# Nanobody variants against a DUF493 protein

A leucine on one strand of the target lay beneath a cluster of nanobody side chains, with a phenylalanine, a threonine and an alanine all resting against it. The target was a DUF493 domain-containing protein from Chitinibacteraceae, and the site ran from that strand to a stretch of loop and helix near its N terminus.

Target sequence: MTKTTSPQSLPASARLEDLLDFPALIPAKAVSHKGVARDEFHTALLELTILHVPGFHGELISIRESSSGNYYSATLSVTVETADQFRALDAALRAHPLVKLVL

Starting nanobody: QLQLVESGGGLVQPGGSLRLSCAASGFTFSDYFMAWVRQPHGKGLEYIATINDLGNASYYSDSVKGRFTISRDNAKNTLYLQMNSLKPEDTAMYYCARLDFYSGDVEYYKGQGTQVTVSS

Structure prediction before any mutation:
């Protein structure tokens, strides 16, 4: 009766392990609190991420300043062996005192 | 409005090379990780190469590592795939994909694809 020939929904939402083969290159995105210095944010993110992702280095952090100049947004390009490794990093970022939110 | 338009496919002999391009529009290209995904006829999708937003980190599946190179030009909103040492098993529809990551979930958007056929 119902004819559904395609399109399997695009975009489609999936768990990381259901869509990607691991190891996988995934972004983690964090926003600083107002007034955090760029170098302070960079150093904190680097130190935290190295604990979770062996081989991570500072060139894999991209930081952009807000248009207002009040905060920084960072993208961490991490290669992780499992989705749980990524989730552990995500939780650590959310708990960090300099991080306002994780996207 | 998001558009991803692949080009550069065609028929090539084994050992040959092709360069695929993907023109992106309707979004801020430089904010996103991008990927190439291929689908051999009658088979599932295979993620073969991923590149970060800056273009300074990439990942390749074992099937293409060392032969294919993903790159991007953020000023031109264009994603590329240089394919060298092509084999008959590389025959597939190739799709450019934007990856949206949401803390444990991923969505992807792909274009209509460009056909690559490797045959003598």
């Amino acid at each position: 009766m119902t004819k559904t020939t395609s399109p399997q929904s695009l975009p489609a939402s999936a768990r990381l392990e259901d869509l990607l083969d691991f190891p996988a290159l995934i972004p983690a995105k964090a926003v600083s609190h107002k007034g955090v210095a760029r170098d302070e944010f960079h150093t904190a993110l680097l130190e935290l991420t190295i604990l979770h992702v062996p081989g991570f280095h500072g060139e894999l952090i991209s930081i952009r300043e807000s248009s207002s100049g009040n905060y920084y947004s960072a993208t961490l390009s991490v290669t992780v062996e499992t989705a749980d490794q990524f989730r552990a990093l995500d939780a650590a970022l959310r708990a960090h005192p300099l991080v306002k939110l994780v996207l | 409005q998001l558009q991803l338009v692949e080009s550069g496919g065609g028929l090539v002999q084994p050992g040959g090379s092709l360069r695929l391009s993907c023109a992106a529009s309707g979004f801020t290209f430089s904010d996103y990780f991008m990927a190439w995904v291929r689908q051999p006829h009658g088979k599932g999708l295979e993620y073969i190469a991923t590149i970060n937003d800056l273009g300074n980190a990439s990942y390749y599946s074992d099937s293409v590592k060392g032969r294919f190179t993903i790159s991007r030009d953020n000023a031109k909103n264009t994603l590329y795939l240089q394919m060298n040492s092509l084999k008959p098993e590389d025959t597939a529809m190739y799709y450019c994909a934007r990856l949206d990551f949401y803390s444990g979930d991923v969505e992807y958007y792909k274009g209509q694809g460009t056909q690559v056929t490797v045959s003598s």

Every structure and outcome here is a prediction, with no affinity measurement behind it. Residues are numbered sequentially along each chain, without an antibody numbering scheme.

In the starting model, the binder's first two hypervariable loops, CDR1 and CDR2, covered that leucine, target L25, and its strand neighbours. CDR3 reached across to target L16, L19 and L20. Each variant was compared with the parent sequence, meaning the best design so far, and a mutation was carried forward only if it scored higher.

## N56K

Predicted affinity fell with N56K, in CDR2. The binder's asparagine had formed a hydrogen bond to the backbone of target E59, in a helix, whereas lysine found no stable partner. Its longer, more flexible side chain probably placed the polar tip poorly for that backbone.

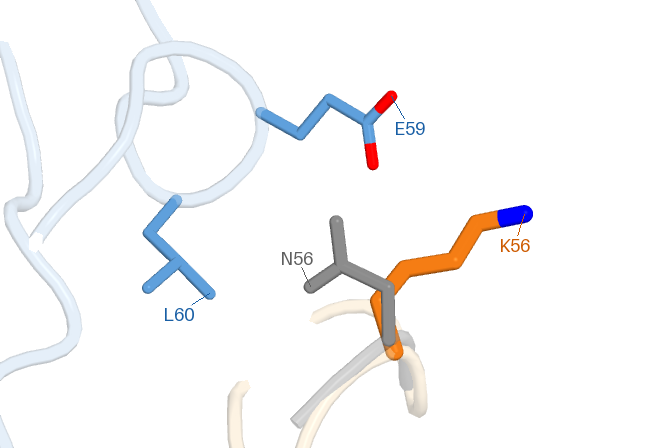
Binder N56K beside target E59 and L60, with the old side chain in gray, the new one in orange and target residues in blue. Each close-up shows one of several predicted models, with close polar atoms joined by dashes; the discussion ignores those that don't recur across predictions.

## N56L

Leucine at the same position scored far below the parent sequence. It is close to asparagine in size, but its side chain cannot hydrogen-bond to target E59. The variant could not be placed reliably on the target, so that explanation rests on chemistry alone.

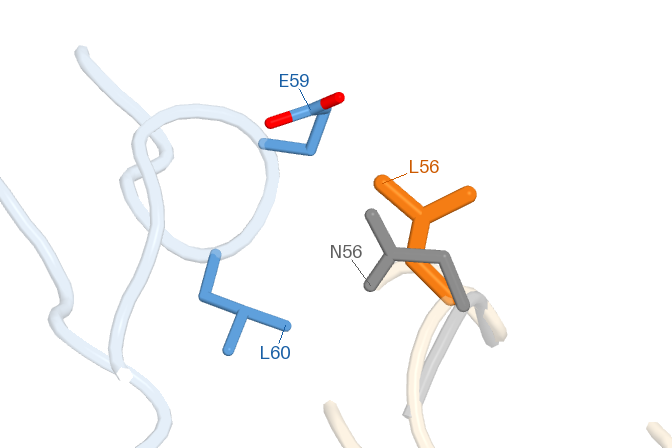
N56L near target E59 and L60, with the variant laid onto the earlier design's pose.

## Y59K

The predicted effect of Y59K, just past CDR2, was negative. Tyrosine had rested against target P23 and hydrogen-bonded to its backbone. Lysine instead bonded to the backbone of target E17 and D18, lay along D18 to D21 and formed a salt bridge with D21.

These new contacts came with a shifted pose, in which binder F33 left target L25 and S77, and binder N52 lost its bond to S77. The salt bridge apparently did not make up for a looser hold on the strands.

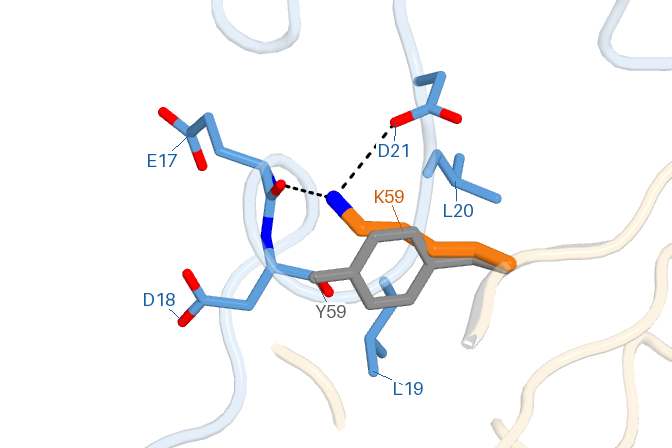
Y59K with target E17 through D21, with the old binder laid onto the new pose.

## F101L

F101L, in CDR3, lowered predicted affinity. Phenylalanine had spanned target L16, L20, I26 and P27, joining the two halves of the site, while leucine only grazed L16 and R94. The binder shifted, again losing strand contacts through its F33 and N52, though it gained others at target K29 and A14. Leucine is hydrophobic too, but seemed too small to replace the ring.

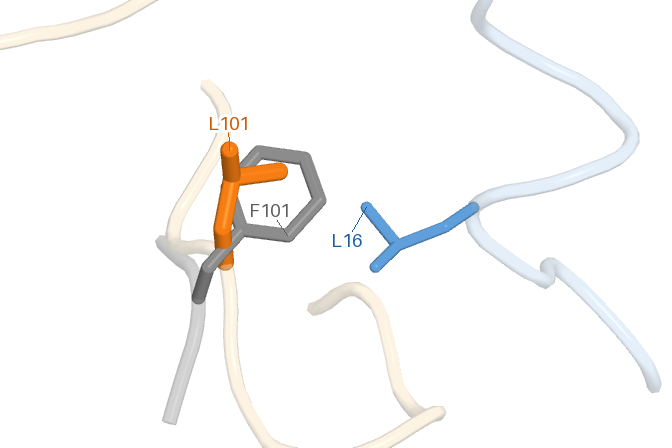
F101L near target L16, with the old binder laid onto the new pose.

## F33I

The CDR1 variant F33I was inferior by the score. Phenylalanine had covered target L25, I26, P27 and S77, and isoleucine retained only L25 and P27. A broad, flat ring probably suited this strand surface better than a compact, branched side chain.

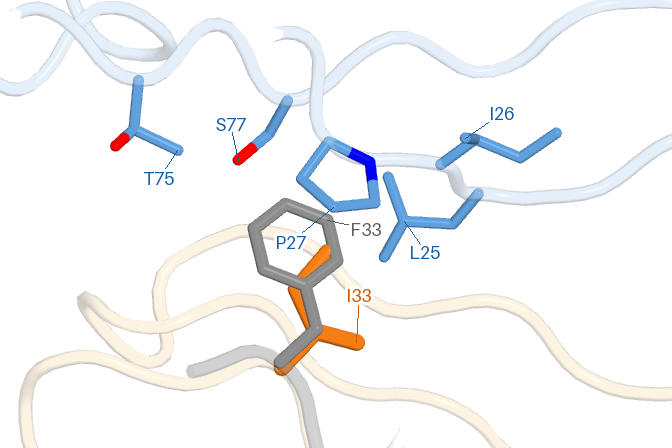
F33I with target L25, I26, P27, T75 and S77.

## N56H

With N56H, predicted affinity was lower. Histidine preserved the hydrogen bond to the backbone of target E59, but binder A57 lost contact with target L25, and binder S103 lost its bond to target R94. New contacts appeared at target K29 and A12. Keeping the E59 bond was evidently not enough, and the bulkier ring may have disturbed the way CDR2 sat.

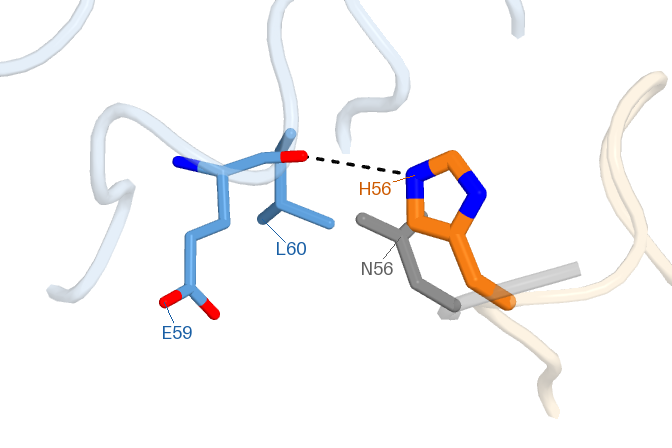
N56H beside target E59 and L60.

## S103H

S103H, in CDR3, left predicted affinity essentially unchanged and was not carried forward. Serine had hydrogen-bonded to target D90 and R94, while histidine merely brushed target L103. Meanwhile, binder Y108 gained packing and a backbone hydrogen bond with target A12. Either the changes offset each other, or the serine's bonds were worth little, as is common where water competes for polar groups.

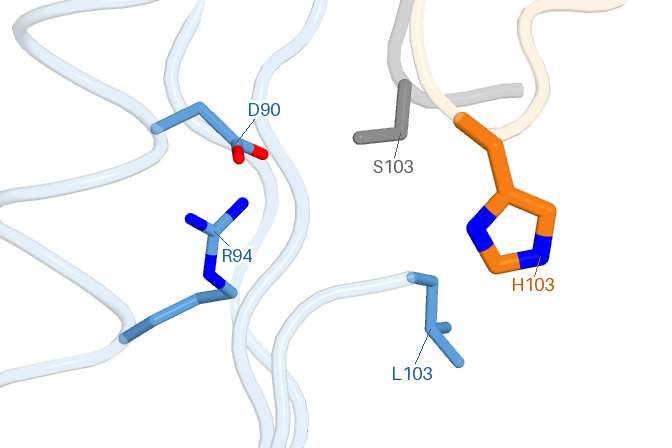
Binder S103H with target D90, R94 and L103.

## D105L

Predicted affinity rose with D105L, and this CDR3 variant became the parent sequence. Aspartate had made only glancing contact with target S13 through L16. Leucine settled against target R15, and binder Y108 picked up packing and a backbone bond with target A12.

An aspartate near an arginine might look ideal, but the model showed no salt bridge between them. Leucine may have made better use of the nonpolar parts of this loop, without the cost of stripping water from a charge.

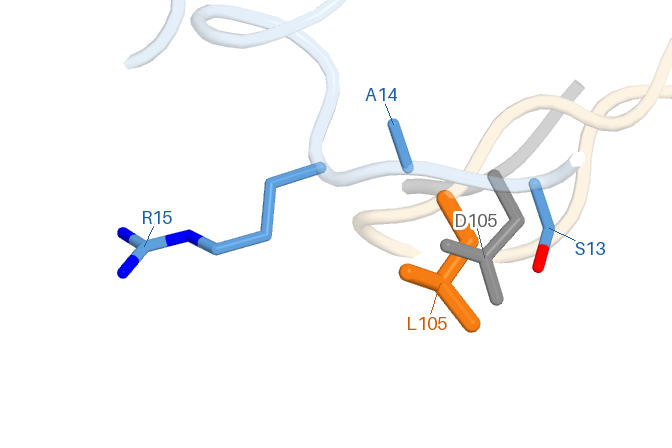
D105L beside target S13, A14 and R15.

## N52G

N52G, in CDR2, scored below the new parent sequence. Asparagine had both pressed against target S77 and hydrogen-bonded to it. Glycine, with no side chain, kept only a faint contact with target L25. The mutation probably cost the binder a polar anchor on the strand, and it may also have loosened the loop.

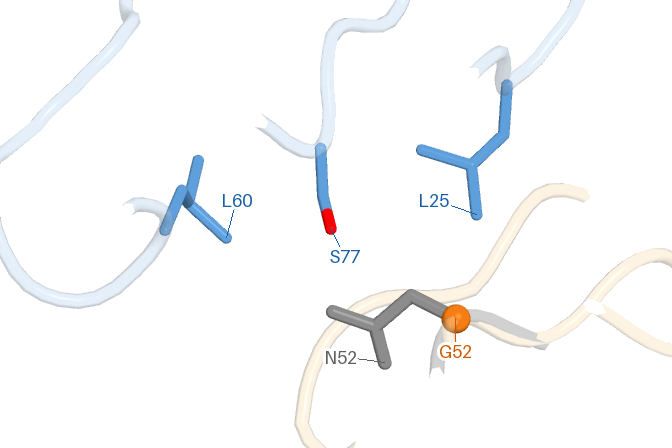
N52G with target L25, L60 and S77.

## F101I

F101I had a strongly negative predicted effect. In the parent sequence, phenylalanine touched target L16, I26 and P27, but isoleucine reached only L16. The losses spread, as binder N56, A57 and L105 parted from target E59, L25 and R15, respectively. This suggested that the ring helped seat both CDR2 and CDR3, which a shorter side chain branching near the backbone could not do.

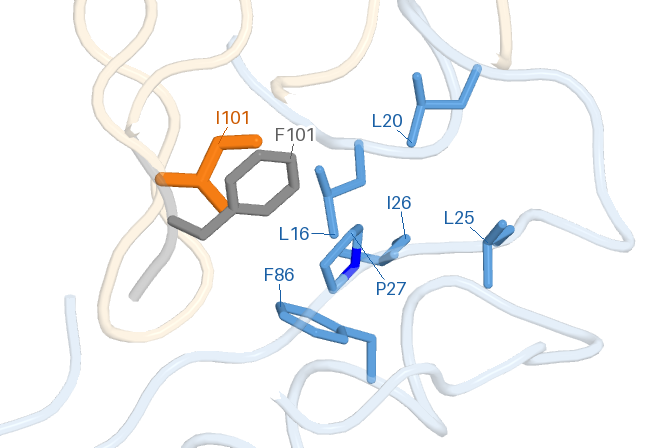
F101I among target L16, L20, L25, I26, P27 and F86.

## N52M

Predicted affinity fell steeply with N52M. No trustworthy arrangement of the complex emerged, so methionine's contacts could not be read. It lacks the amide that had bonded to target S77, and its extra length may have been hard to accommodate. Together with the glycine variant, this pointed to a need for a compact polar side chain.

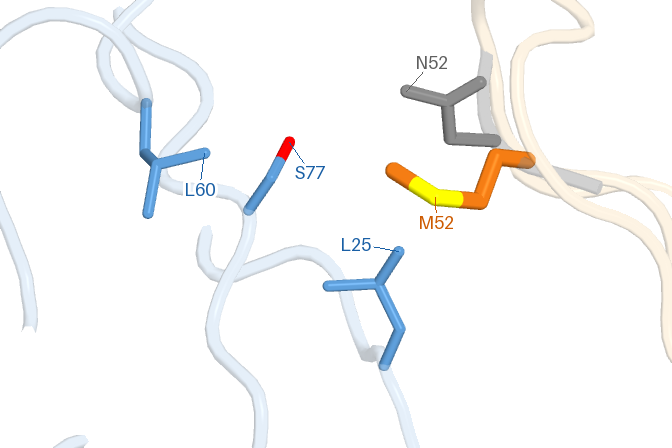
N52M with target L25, L60 and S77.

## E107K

The charge reversal E107K, in CDR3, was superior by the score and joined D105L in the parent sequence. Glutamate had leaned on target S13, whereas lysine only skimmed P11, A12, S13 and L19. Elsewhere, binder F101 regained target L20 and binder L105 reached target S13. Binder G104 lost its backbone bond to target L16, and binder Y108 lost its hold on target A12.

Lysine formed no salt bridge, and its own contacts did not explain the gain. A resettling of CDR3 was one possible cause.

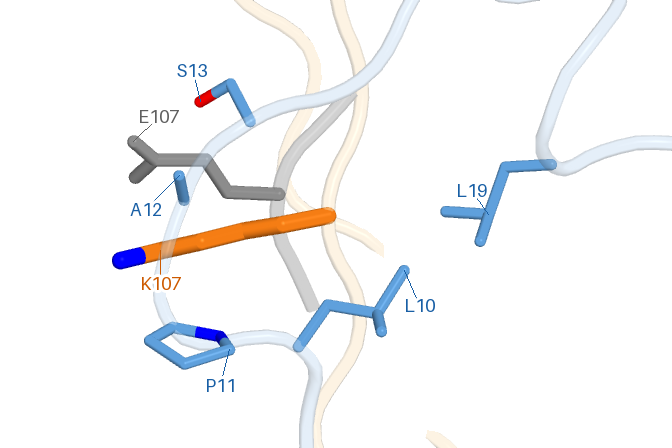
E107K near target L10, P11, A12, S13 and L19.

## T50S

Trimming a methyl group with T50S, at the base of CDR2, lowered predicted affinity. Threonine had sat against target L25, which serine hardly reached. Binder G104 recovered its backbone bond to target L16, but the small hydrophobic contact with the central leucine appeared to matter more.

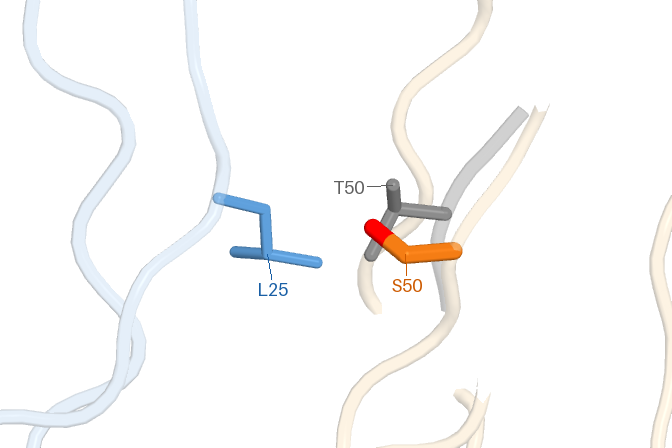
T50S beside target L25.

## Y108L

Y108L, late in CDR3, scored above the parent sequence and was carried forward. Both tyrosine and leucine lay against target L19, so this helix contact did not require a ring. The new contact came next door, where binder Y109 met target P11. The smaller side chain may have allowed the target's N-terminal loop to lie closer.

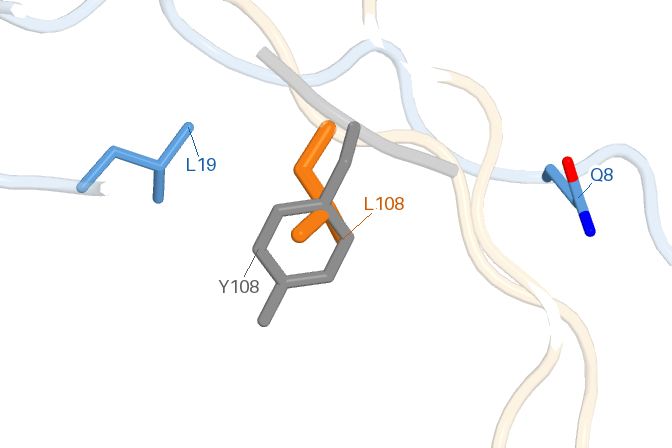
Y108L with target Q8 and L19.

## L105D

Restoring aspartate with L105D made predicted affinity much lower. Leucine by now lay against target S13 and A14, and aspartate kept only A14, although binder G104 regained its backbone bond to target L16. So small a change in contacts hardly explained the size of the drop. The direction agreed with D105L, however, suggesting that a negative charge was costly against this loop.

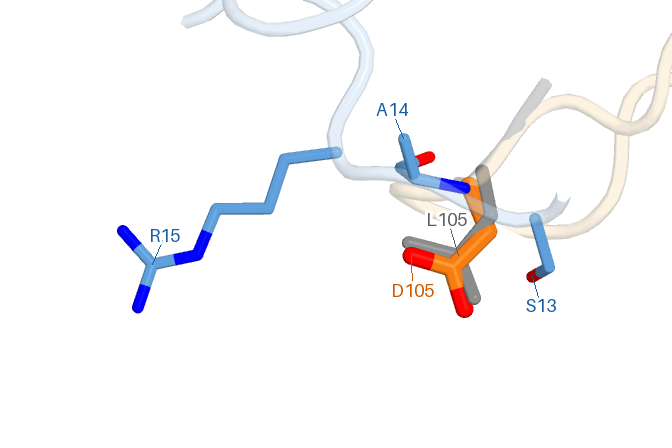
L105D beside target S13, A14 and R15.

## F101L in the D105L/E107K/Y108L background

In this background, the predicted effect of F101L was negative. Leucine gave up the ring's contacts with target L16, L20, I26 and P27 and touched F86 instead. The mutations further along CDR3 had apparently not reduced the need for a side chain that spanned the hydrophobic patch.

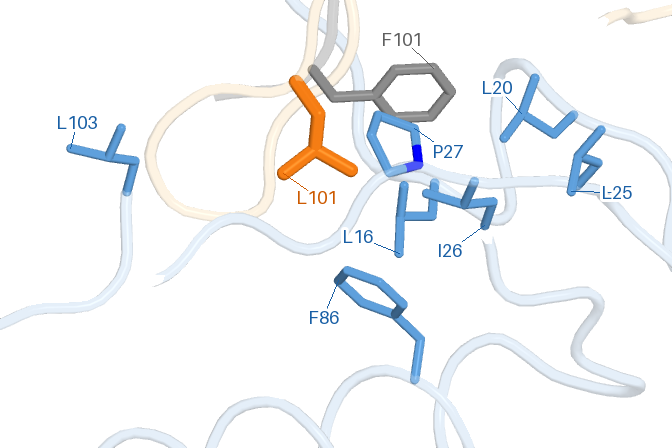
F101L among target L16, L20, I26, P27 and F86.

## K107E

The reversion K107E was inferior by the score. Lysine in the parent sequence rested against target P11 and S13. Glutamate lost P11 but stayed against S13 and added a hydrogen bond to it. Lysine was thus favored in both directions, perhaps because its long chain could reach the proline, or because its charge better suited a segment carrying target E17, D18 and D21.

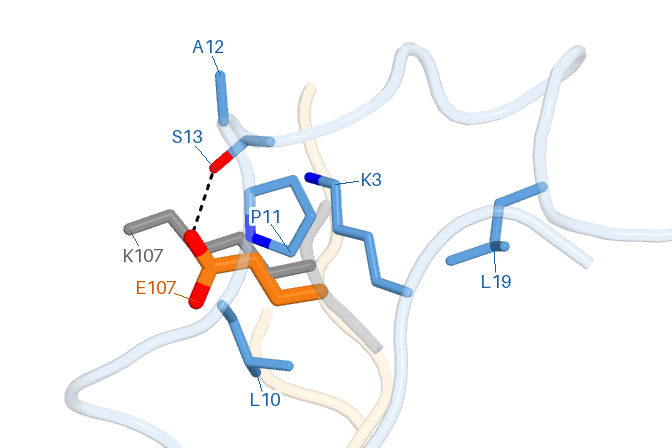
K107E with target K3, L10, P11, A12, S13 and L19.

## V106I

Predicted affinity fell with V106I, in CDR3. Like valine, isoleucine made a backbone-to-backbone hydrogen bond with target A14 and touched L16 and L19. It also added packing against A14 and L20, while binder Q112 reached target T5. The contacts did not account for the loss, though the extra carbon may have crowded an already snug fit.

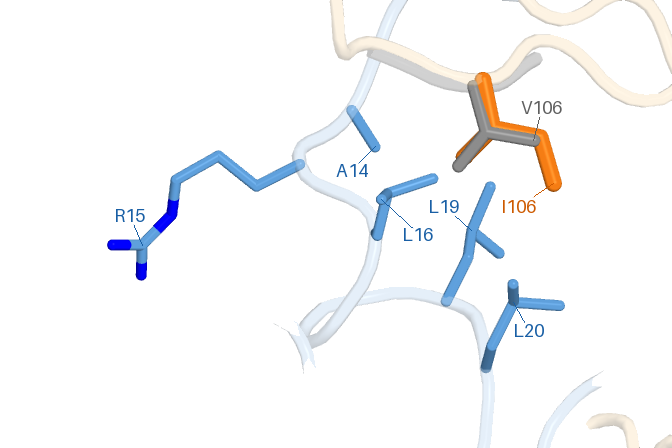
V106I among target A14, R15, L16, L19 and L20.

## S58A

S58A, at the end of CDR2, scored about level with the parent sequence, which kept its serine. Both residues made only marginal contact with target L25, so the hydroxyl probably contributed little to the interface.

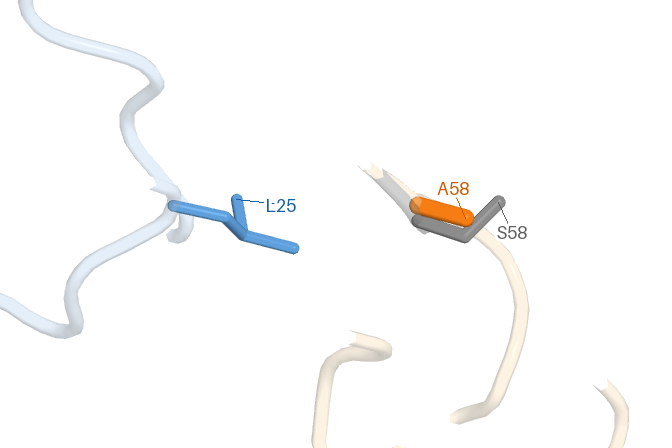
S58A near target L25.

## D105L/E107K/Y108L

The best design overall carried D105L/E107K/Y108L, all in CDR3. Its predicted affinity was far higher than that of the starting nanobody, and its interface was modelled with confidence.

Final sequence: QLQLVESGGGLVQPGGSLRLSCAASGFTFSDYFMAWVRQPHGKGLEYIATINDLGNASYYSDSVKGRFTISRDNAKNTLYLQMNSLKPEDTAMYYCARLDFYSGLVKLYKGQGTQVTVSS

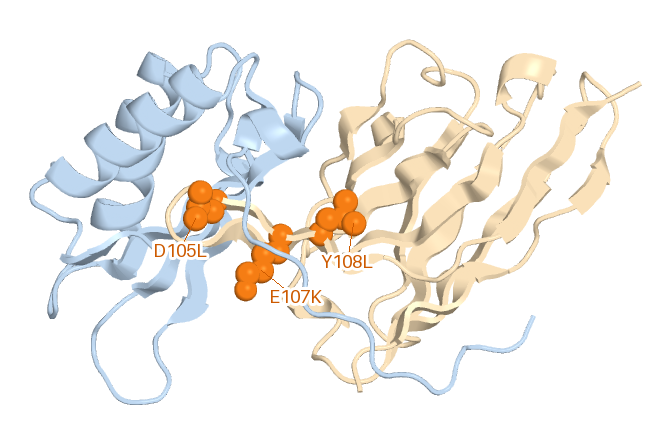
The whole final complex, with the target in pale blue, the binder in pale orange and the side chains of D105L/E107K/Y108L as orange spheres.

## What this target wanted from a binder

The predictions favored aromatic rings at the heart of the interface. Binder F33 covered the target's strands at L25, I26, P27 and S77, and binder F101 linked that surface to target L16 and L20. Around the rings, binder T50 and A57 rested on target L25, and binder Y59 on target P23 and T79. Compact amides did best at binder N52 and N56, which bonded to target S77 and the E59 backbone, respectively.

Along the target's N-terminal segment, the predictions favored leucine at binder position 105, valine at 106, lysine at 107 and leucine at 108. That run offered mostly aliphatic packing, pinned by the backbone bond from binder V106 to target A14. The binder's framework Y47 also engaged target L19 to D21, although no variant tested it.

The changes to avoid in the binder were smaller aliphatic residues at 33 and 101, acidic ones at 105 and 107, lysine at 59, and every replacement tried for N52 and N56. Even one carbon removed at 50 or added at 106 lowered predicted affinity, while positions 58 and 103 tolerated the substitutions tested. Overall, the predictions favored side chains of closely matched size and shape, and an extra hydrogen bond or salt bridge was no guarantee of a higher score.